# Side-chain changes in a nanobody designed against a Chitinophaga LytTR domain

A protein surface that mixes hydrocarbon with charge poses a double problem: a binder has to shield the nonpolar side chains from water without leaving nearby charged groups buried and unpaired. The site considered here, on a LytTR family DNA-binding domain-containing protein from an unclassified Chitinophaga, was of this kind, with a short strand and helical segments bearing both types of residue. All structures and binding effects below are model predictions, and experiments might show something different.

Target sequence: MNDILFVEAMENYAAIHVPDRKIITHLTLKMLQEHLPATSFVQPHKSYLVAIDKINSIEGNTLYVGAFQIPVSKYQKEETLQRILHNRFLKR

Starting nanobody: QVQLVESGGGLVQPGGRLRLSCAASGFTSRFVYMQWYRQSPGTERELVAAILVGSGSADYGDSVKGRFTISRDNAKTTVYLEMNSLKPEDTATYYCSARYSGRNYWGRGTQVTVSS

The two are predicted to dock like this:
Amino acid sequence: MNDILFVEAMENYAAIHVPDRKIITHLTLKMLQEHLPATSFVQPHKSYLVAIDKINSIEGNTLYVGAFQIPVSKYQKEETLQRILHNRFLKR
Amino acid sequence: QVQLVESGGGLVQPGGRLRLSCAASGFTSRFVYMQWYRQSPGTERELVAAILVGSGSADYGDSVKGRFTISRDNAKTTVYLEMNSLKPEDTATYYCSARYSGRNYWGRGTQVTVSS
């Protein structure tokens, strides 16, 4: 769980990215959100869940997570940025 | 080499005002966020304010909302903490911190003392 970088939704499955490999599951992003710590993940795009602590940088509409570039949709951008910012104030 | 240098601390009376600065150097790209922490002897560090450097969006700890304002300069290498309506409980060492390239960096701190 602490190793998860991000989750990517595909047509019939989700890919859970961890360092050096990915795990395939038939769970949806919504179902995965229900099992993941809500305070540790953000959904910048309908097809992605991203671990906040694994974000390397934010430039324009792109989150950089390891070697991956994750899009931030215009509709979710403000909420995504606020979630990242507010995470700094949560006790864990 | 990455460095954060705080300045602007001092002694003020209750109700007074101070402006802290944190200058960042040795960075080649923008930070994700910069933030101010404070710590009094015998307590845990408290996150006071944070700003997303790119957008300028800011948030605050409950104890300082409405009194403190975090901002950044146009070059986005310096952040400020404008502290108004200061109270004795605001007395602390204030530390600047930045998230850059997956790591957190810290300054050495600047002392703020609010005393009548």

Residues are numbered sequentially along each chain, without an antibody numbering scheme. Target residues are labelled as such, and all others belong to the nanobody. Each variant was compared with the parent sequence, meaning the best design up to that point.

In the starting model, V32 of CDR1 lay against target strand residues S57 and I58, while Y33, Q35 and framework residue Y37 hydrogen-bonded to target R88. Framework L47 and CDR2 residues A50, L52 and D59 together covered target L81, L85 and F89. In CDR3, R99 hydrogen-bonded to the backbone of target D53.

## A50→L/S55→G

The CDR2 pair A50→L/S55→G was predicted to impair binding. In the parent, A50 rested against target F89 and S55 grazed target L81, but the variant could not be placed reliably. Leucine may have been too large for the space beside the phenyl ring, or glycine may have loosened the loop. The parent was kept.

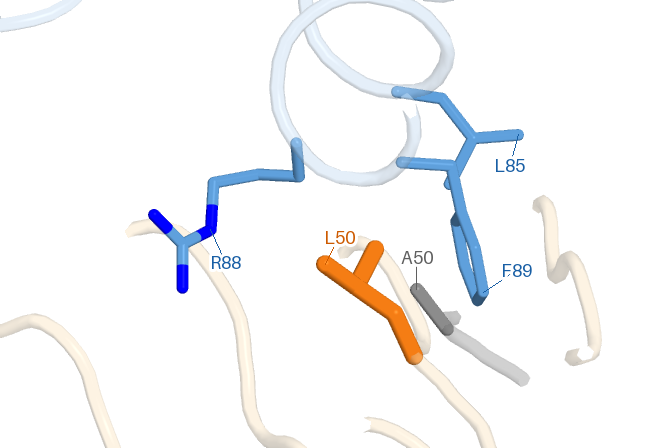
A50→L is shown near target L85, R88 and F89, with the old side chain in gray, the new one in orange and target residues in blue. Dashes in these pictures mark polar contacts in a single prediction; the text counts only contacts that most of the models share.

## V32→F/L52→I/D59→E

V32→F/L52→I/D59→E gave a much better predicted binder. In CDR2, I52 kept the leucine's contacts with target L81 and L85 and also reached target I84, suggesting that its branching suited this aliphatic surface. E59 stayed against target L85 and F89 but lacked the aspartate's hydrogen bond to target H86. F32 only brushed target S57, where valine had sat against target S57 and I58. These contacts did not readily explain so large a gain, and no single change could be credited. The variant became the parent sequence.

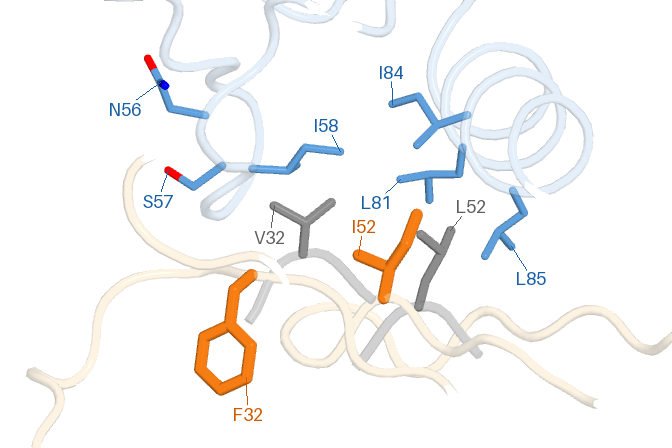
L52→I and V32→F are shown with target N56, S57, I58, L81, I84 and L85.

## F31→H/I52→M

With F31→H/I52→M, the nanobody was predicted to bind far more weakly. F31 in CDR1 had lightly touched target S57, and I52 had met target L81, I84 and L85. No dependable complex emerged for the variant. Flexible methionine may have fitted the helix less well than compact isoleucine, although the more polar ring at position 31 could also have been responsible. Neither change was retained.

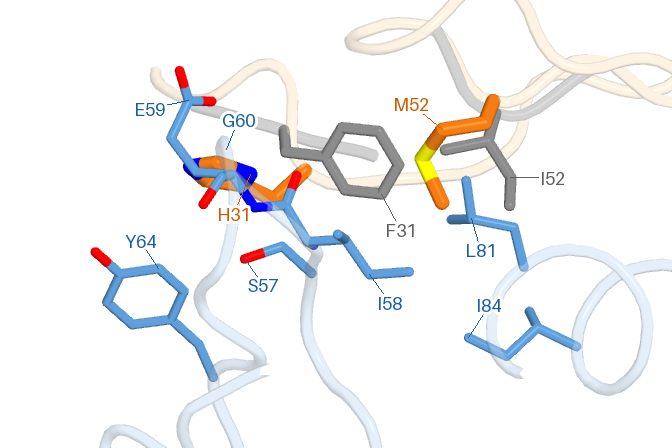
I52→M and F31→H are overlaid on the parent's pose, near target S57 to G60, L81 and I84.

## F31→Y/Y33→W/Q35→Y

The CDR1 changes F31→Y/Y33→W/Q35→Y were predicted to impair binding severely. Besides adding a hydroxyl to the ring beside target S57, they replaced Y33 and Q35, both hydrogen-bond partners of target R88. The variant's position on the target was uncertain. Bulkier aromatics may have crowded the arginine or misaligned its polar contacts. The parent stood.

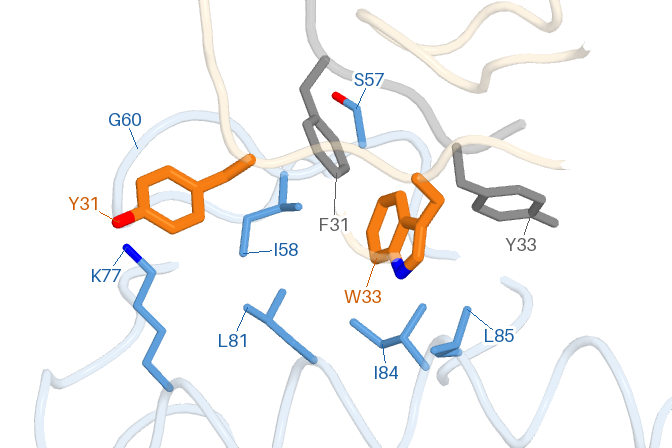
Y33→W and F31→Y are shown with target S57, I58, G60, K77, L81, I84 and L85.

## F32→L

F32→L yielded a poorer predicted binder. The phenylalanine had only skimmed target S57, whereas leucine settled against target I55 and S57, and Y33 gained a contact with target I84. The contacts therefore did not account for the loss. Because this change was made alone, it did show that the predictions preferred phenylalanine to leucine here, and F32 was kept.

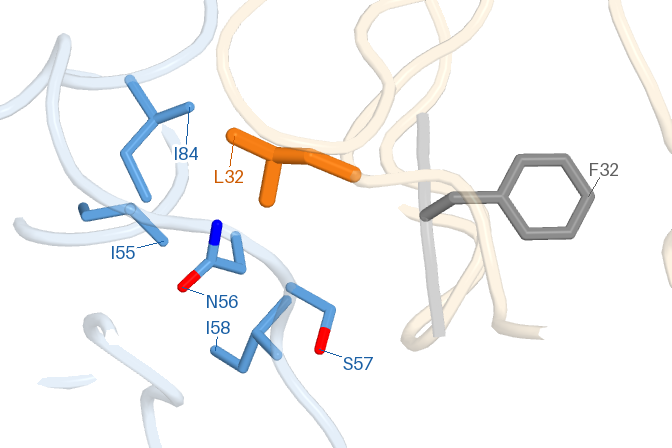
F32→L is shown beside target I55 to I58 and I84.

## R30→S/F31→N

Predicted binding fell sharply with R30→S/F31→N. These CDR1 residues had made only glancing contacts, R30 with target E59 and F31 with target S57, yet the variant had no reliable binding orientation. The small polar replacements may have removed a useful attraction to the glutamate or weakened support for the loop itself. The parent was unchanged.

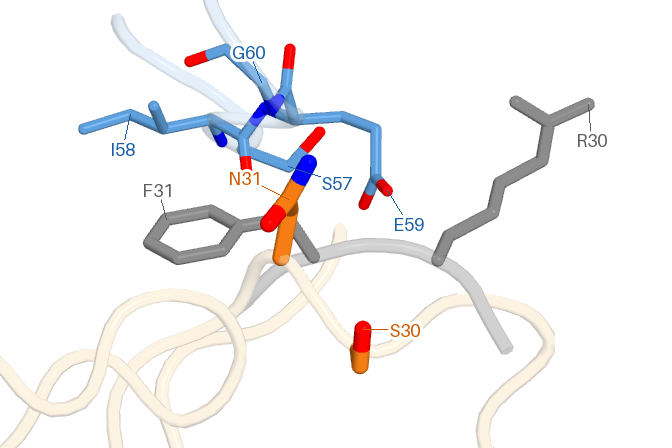
F31→N and R30→S are overlaid on the parent's pose, beside target S57 to G60.

## I52→N/E59→Y

The CDR2 variant I52→N/E59→Y was a far poorer predicted binder. I52 had lain on target L81, I84 and L85, and E59 on target L85 and F89, but the replacements could not be located with confidence. An amide facing aliphatic side chains would give up water without finding hydrogen-bond partners, which offered one plausible cause. The bulk of tyrosine offered another. The variant was discarded.

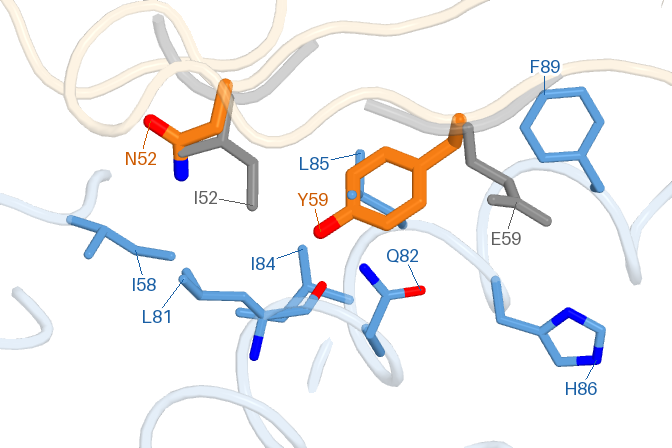
I52→N and E59→Y are overlaid on the parent's pose, with target I58, L81, Q82, I84, L85, H86 and F89.

## I52→P/E59→D/G102→S

I52→P/E59→D/G102→S was predicted to weaken binding greatly. The changes affected both CDR2 contacts with target L85, along with a CDR3 glycine that just reached target N56, and no trustworthy pose resulted. Aspartate at position 59 had been compatible with the starting complex. Proline, which restricts the backbone and lacks an amide hydrogen, was a likelier source of disruption, though it was not tested alone. The parent was retained.

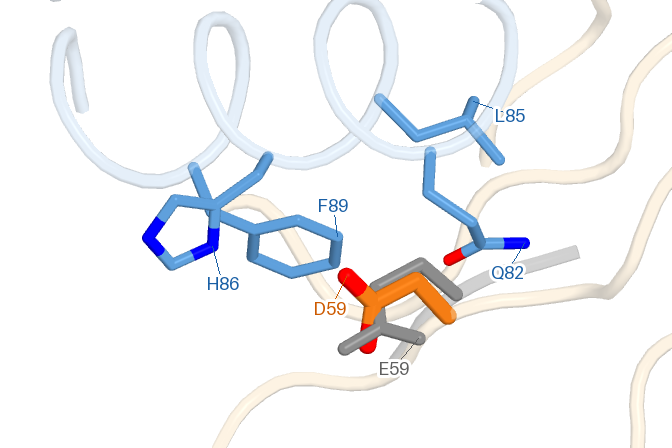
E59→D is shown near target Q82, L85, H86 and F89.

## Y33→F/I52→L

Y33→F/I52→L was predicted to bind much more weakly. Y33 had both leaned against target R88 and hydrogen-bonded to it, and phenylalanine lacks the hydroxyl for such a bond. Leucine restored the starting residue at position 52, which had not reached target I84. Either loss could have mattered, but the modelled arrangement was too uncertain to tell. Both changes were dropped.

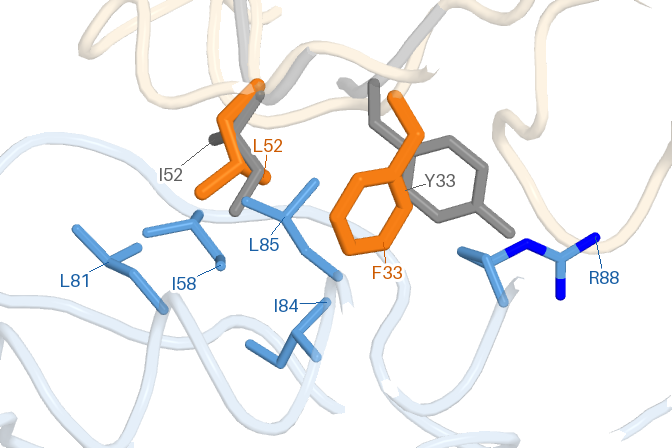
I52→L and Y33→F are overlaid on the parent's pose, with target I58, L81, I84, L85 and R88.

## S29→H/F31→L/Y33→F

In CDR1, S29→H/F31→L/Y33→F also impaired predicted binding markedly. The light contacts of S29 with target E59 and of F31 with target S57 gave way to no consistent contact from either position. F33 still lay against target R88, but without the hydrogen bond. This suggested a role for the tyrosine hydroxyl, although the accompanying changes prevented a firm assignment. The parent remained in place.

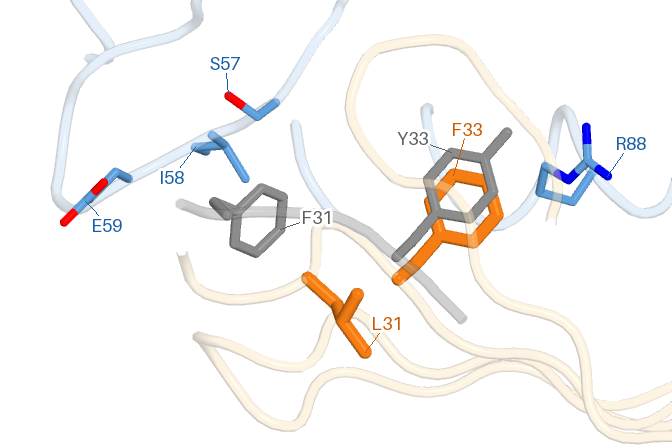
Y33→F and F31→L are shown with target S57, I58, E59 and R88.

## G54→E/G102→V

G54→E/G102→V was predicted to improve binding. In CDR2, G54 had made no persistent contact, whereas glutamate reached the fringe of target I58 and G60. In CDR3, valine turned a marginal contact with target N56 into close packing. Giving both glycines side chains probably extended the interface at its edges, though this comparison did not separate their contributions. The variant became the parent sequence.

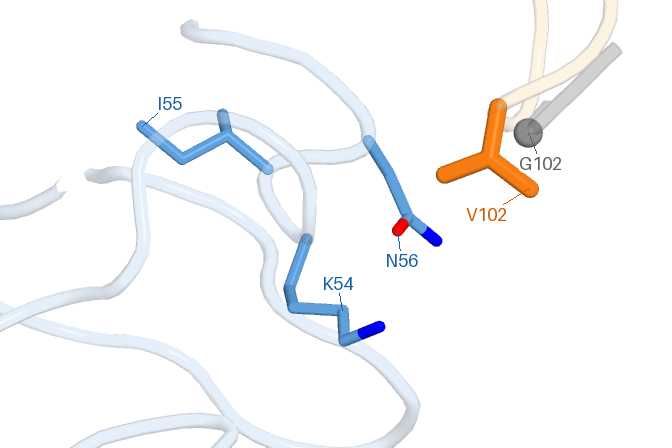
G102→V is shown beside target K54, I55 and N56.

## S57→L

With the single CDR2 change S57→L, the nanobody was predicted to bind more tightly. Serine had contacted target L81, and leucine spread across target L81, Q82 and L85. A larger nonpolar side chain presumably shielded more of this helical face from water, enough to outweigh the accompanying loss of contact between I52 and target I84. L57 was carried forward in the new parent.

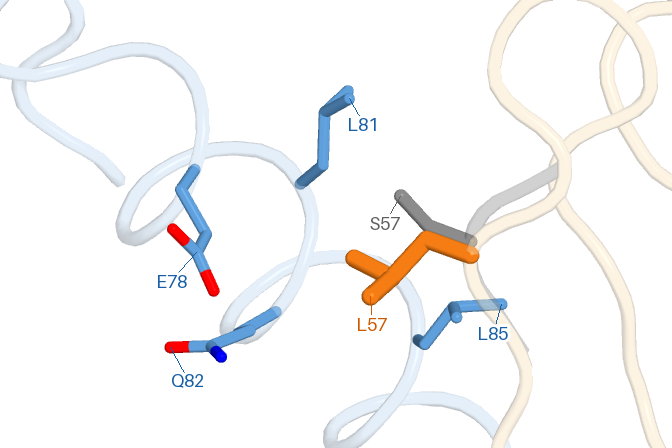
Nanobody S57→L is shown with target E78, L81, Q82 and L85.

## V102→G

The reversion V102→G produced a poorer predicted binder. In the current parent, V102 lay against target K54, whereas glycine merely grazed target N56. R99 gained a hydrogen bond to the backbone of target I55, but a salt bridge that E54 made with target K77 in this parent disappeared. The comparison isolated a benefit of valine, perhaps from covering the lysine's hydrocarbon stem and steadying the wider interface. V102 was kept.

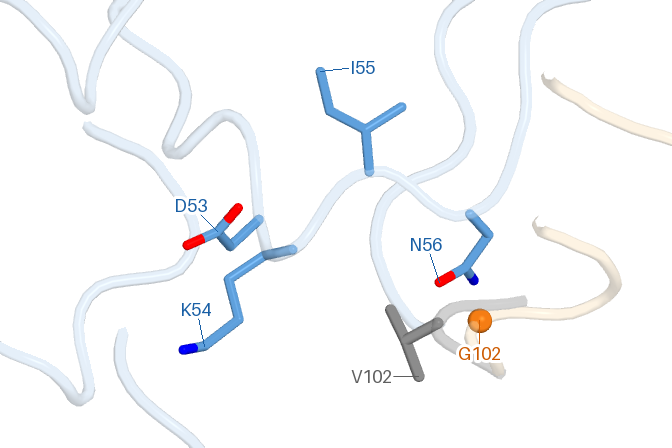
V102→G is shown beside target D53 to N56.

## A50→R/I51→L/V102→I

A large drop in predicted binding followed A50→R/I51→L/V102→I. In the parent, A50 met target F89, I51 brushed target L85 and V102 met target K54. The variant found no well-defined placement. Arginine was the most drastic change, bringing bulk and positive charge close to target F89 and R88. As with leucine earlier, crowding at position 50 was plausible but unproven. The parent was kept.

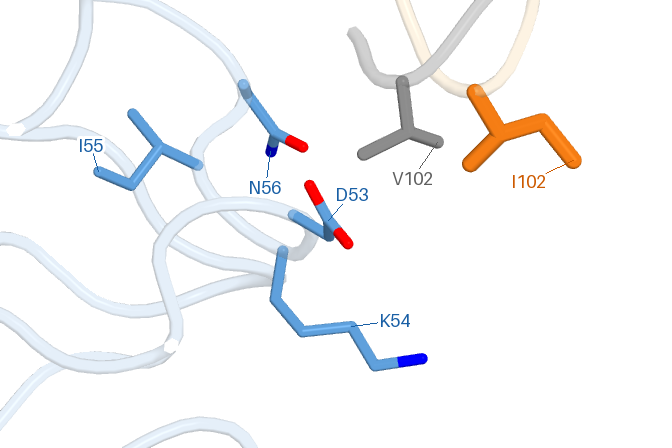
V102→I is overlaid on the parent's pose, beside target D53 to N56.

## Y33→S/S55→I/V102→T

Y33→S/S55→I/V102→T was predicted to bind far more weakly. Serine removed the ring that had lain against target R88 and was probably too short to preserve the hydrogen bond. Isoleucine added bulk near target L81, and threonine put a hydroxyl in place of a methyl near target K54. With no credible pose, these effects could not be separated, and the variant was set aside.

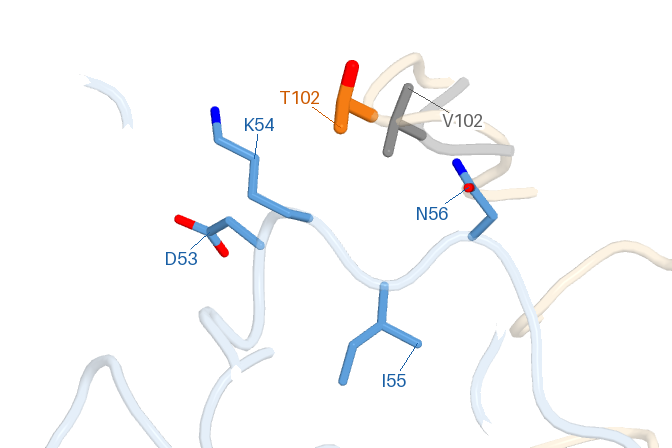
V102→T is shown near target D53 to N56.

## S55→R

S55→R in CDR2 was predicted to impair binding. Where serine had only skirted target L81, arginine lay against it and formed a salt bridge with target E78. It also brought its positive charge close to target K77, the partner of E54. Repulsion there, together with the cost of ordering a long side chain, may have outweighed the new contacts. S55 was retained.

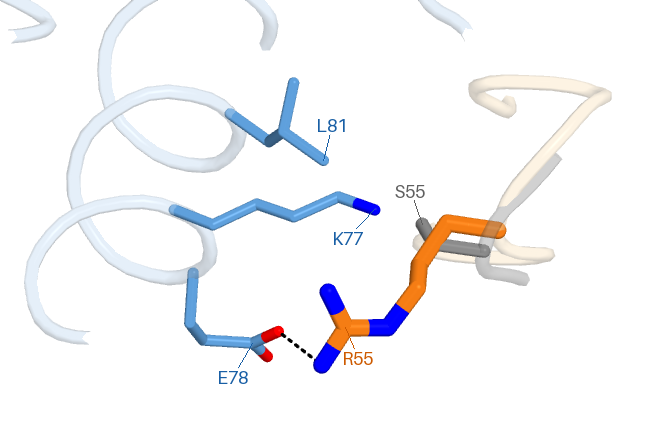
S55→R is shown with target K77, E78 and L81.

## F32→R

F32→R gave a much poorer predicted binder. In this parent, F32 was nestled among target I55, N56, S57, I58 and I84, far more engaged than when first introduced. The arginine variant could not be positioned reliably, probably because a charged group was ill suited to a recess lined with isoleucines. Since leucine had also fared worse, ring shape may have mattered as well as hydrophobicity. The parent was kept.

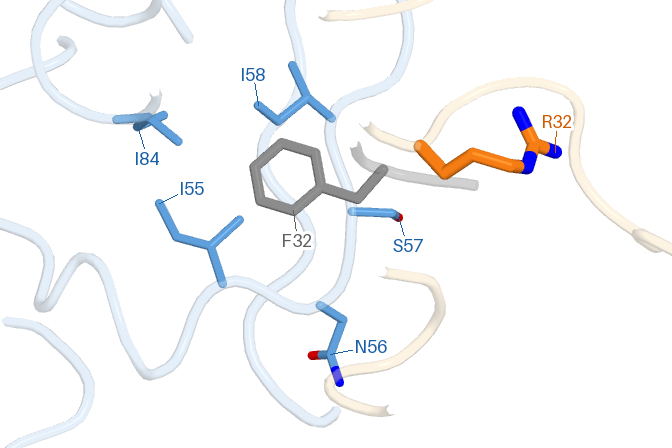
F32→R is shown with target I55 to I58 and I84.

## The resulting design

The best design overall carried V32→F/L52→I/G54→E/S57→L/D59→E/G102→V. It was a far better predicted binder than the starting nanobody, and its interface was modelled with confidence.

Final nanobody: QVQLVESGGGLVQPGGRLRLSCAASGFTSRFFYMQWYRQSPGTERELVAAIIVESGLAEYGDSVKGRFTISRDNAKTTVYLEMNSLKPEDTATYYCSARYSVRNYWGRGTQVTVSS

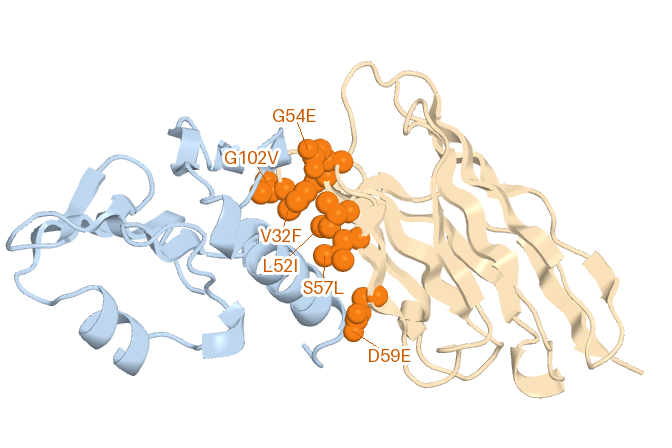
The whole final complex is shown with the target in pale blue, the nanobody in pale orange and side chains that differ from the start as orange spheres.

## What the predictions favored at this site

The predictions favored nonpolar cover for the target's helical face. I52 and L57 lay over target L81 and L85, while L47, a small A50 and the stem of E59 surrounded target F89. They also favored an aromatic ring at position 32, between the target's strand and its I84. Single changes supported F32, L57 and V102, whereas the case for I52 and E59 rested on combined variants.

Polar contacts flanked this core. Y33 and Q35 hydrogen-bonded to target R88, and acidic E54 paired with target K77 and bonded to the backbone of target G60. In CDR3, R99 and the backbone of S101 bonded to the backbone at target D53 and N56, respectively, while the compact, nonpolar V102 lay against target K54.

The clearest changes to avoid were arginine or leucine at position 32, arginine at 55 and glycine at 102. Enlarging A50, or replacing F31, Y33 or I52, accompanied poorer predicted binding every time, though always alongside other changes. Added contacts alone did not ensure a gain, and the predictions tended to favor side chains that suited both the shape and the charge of their surroundings.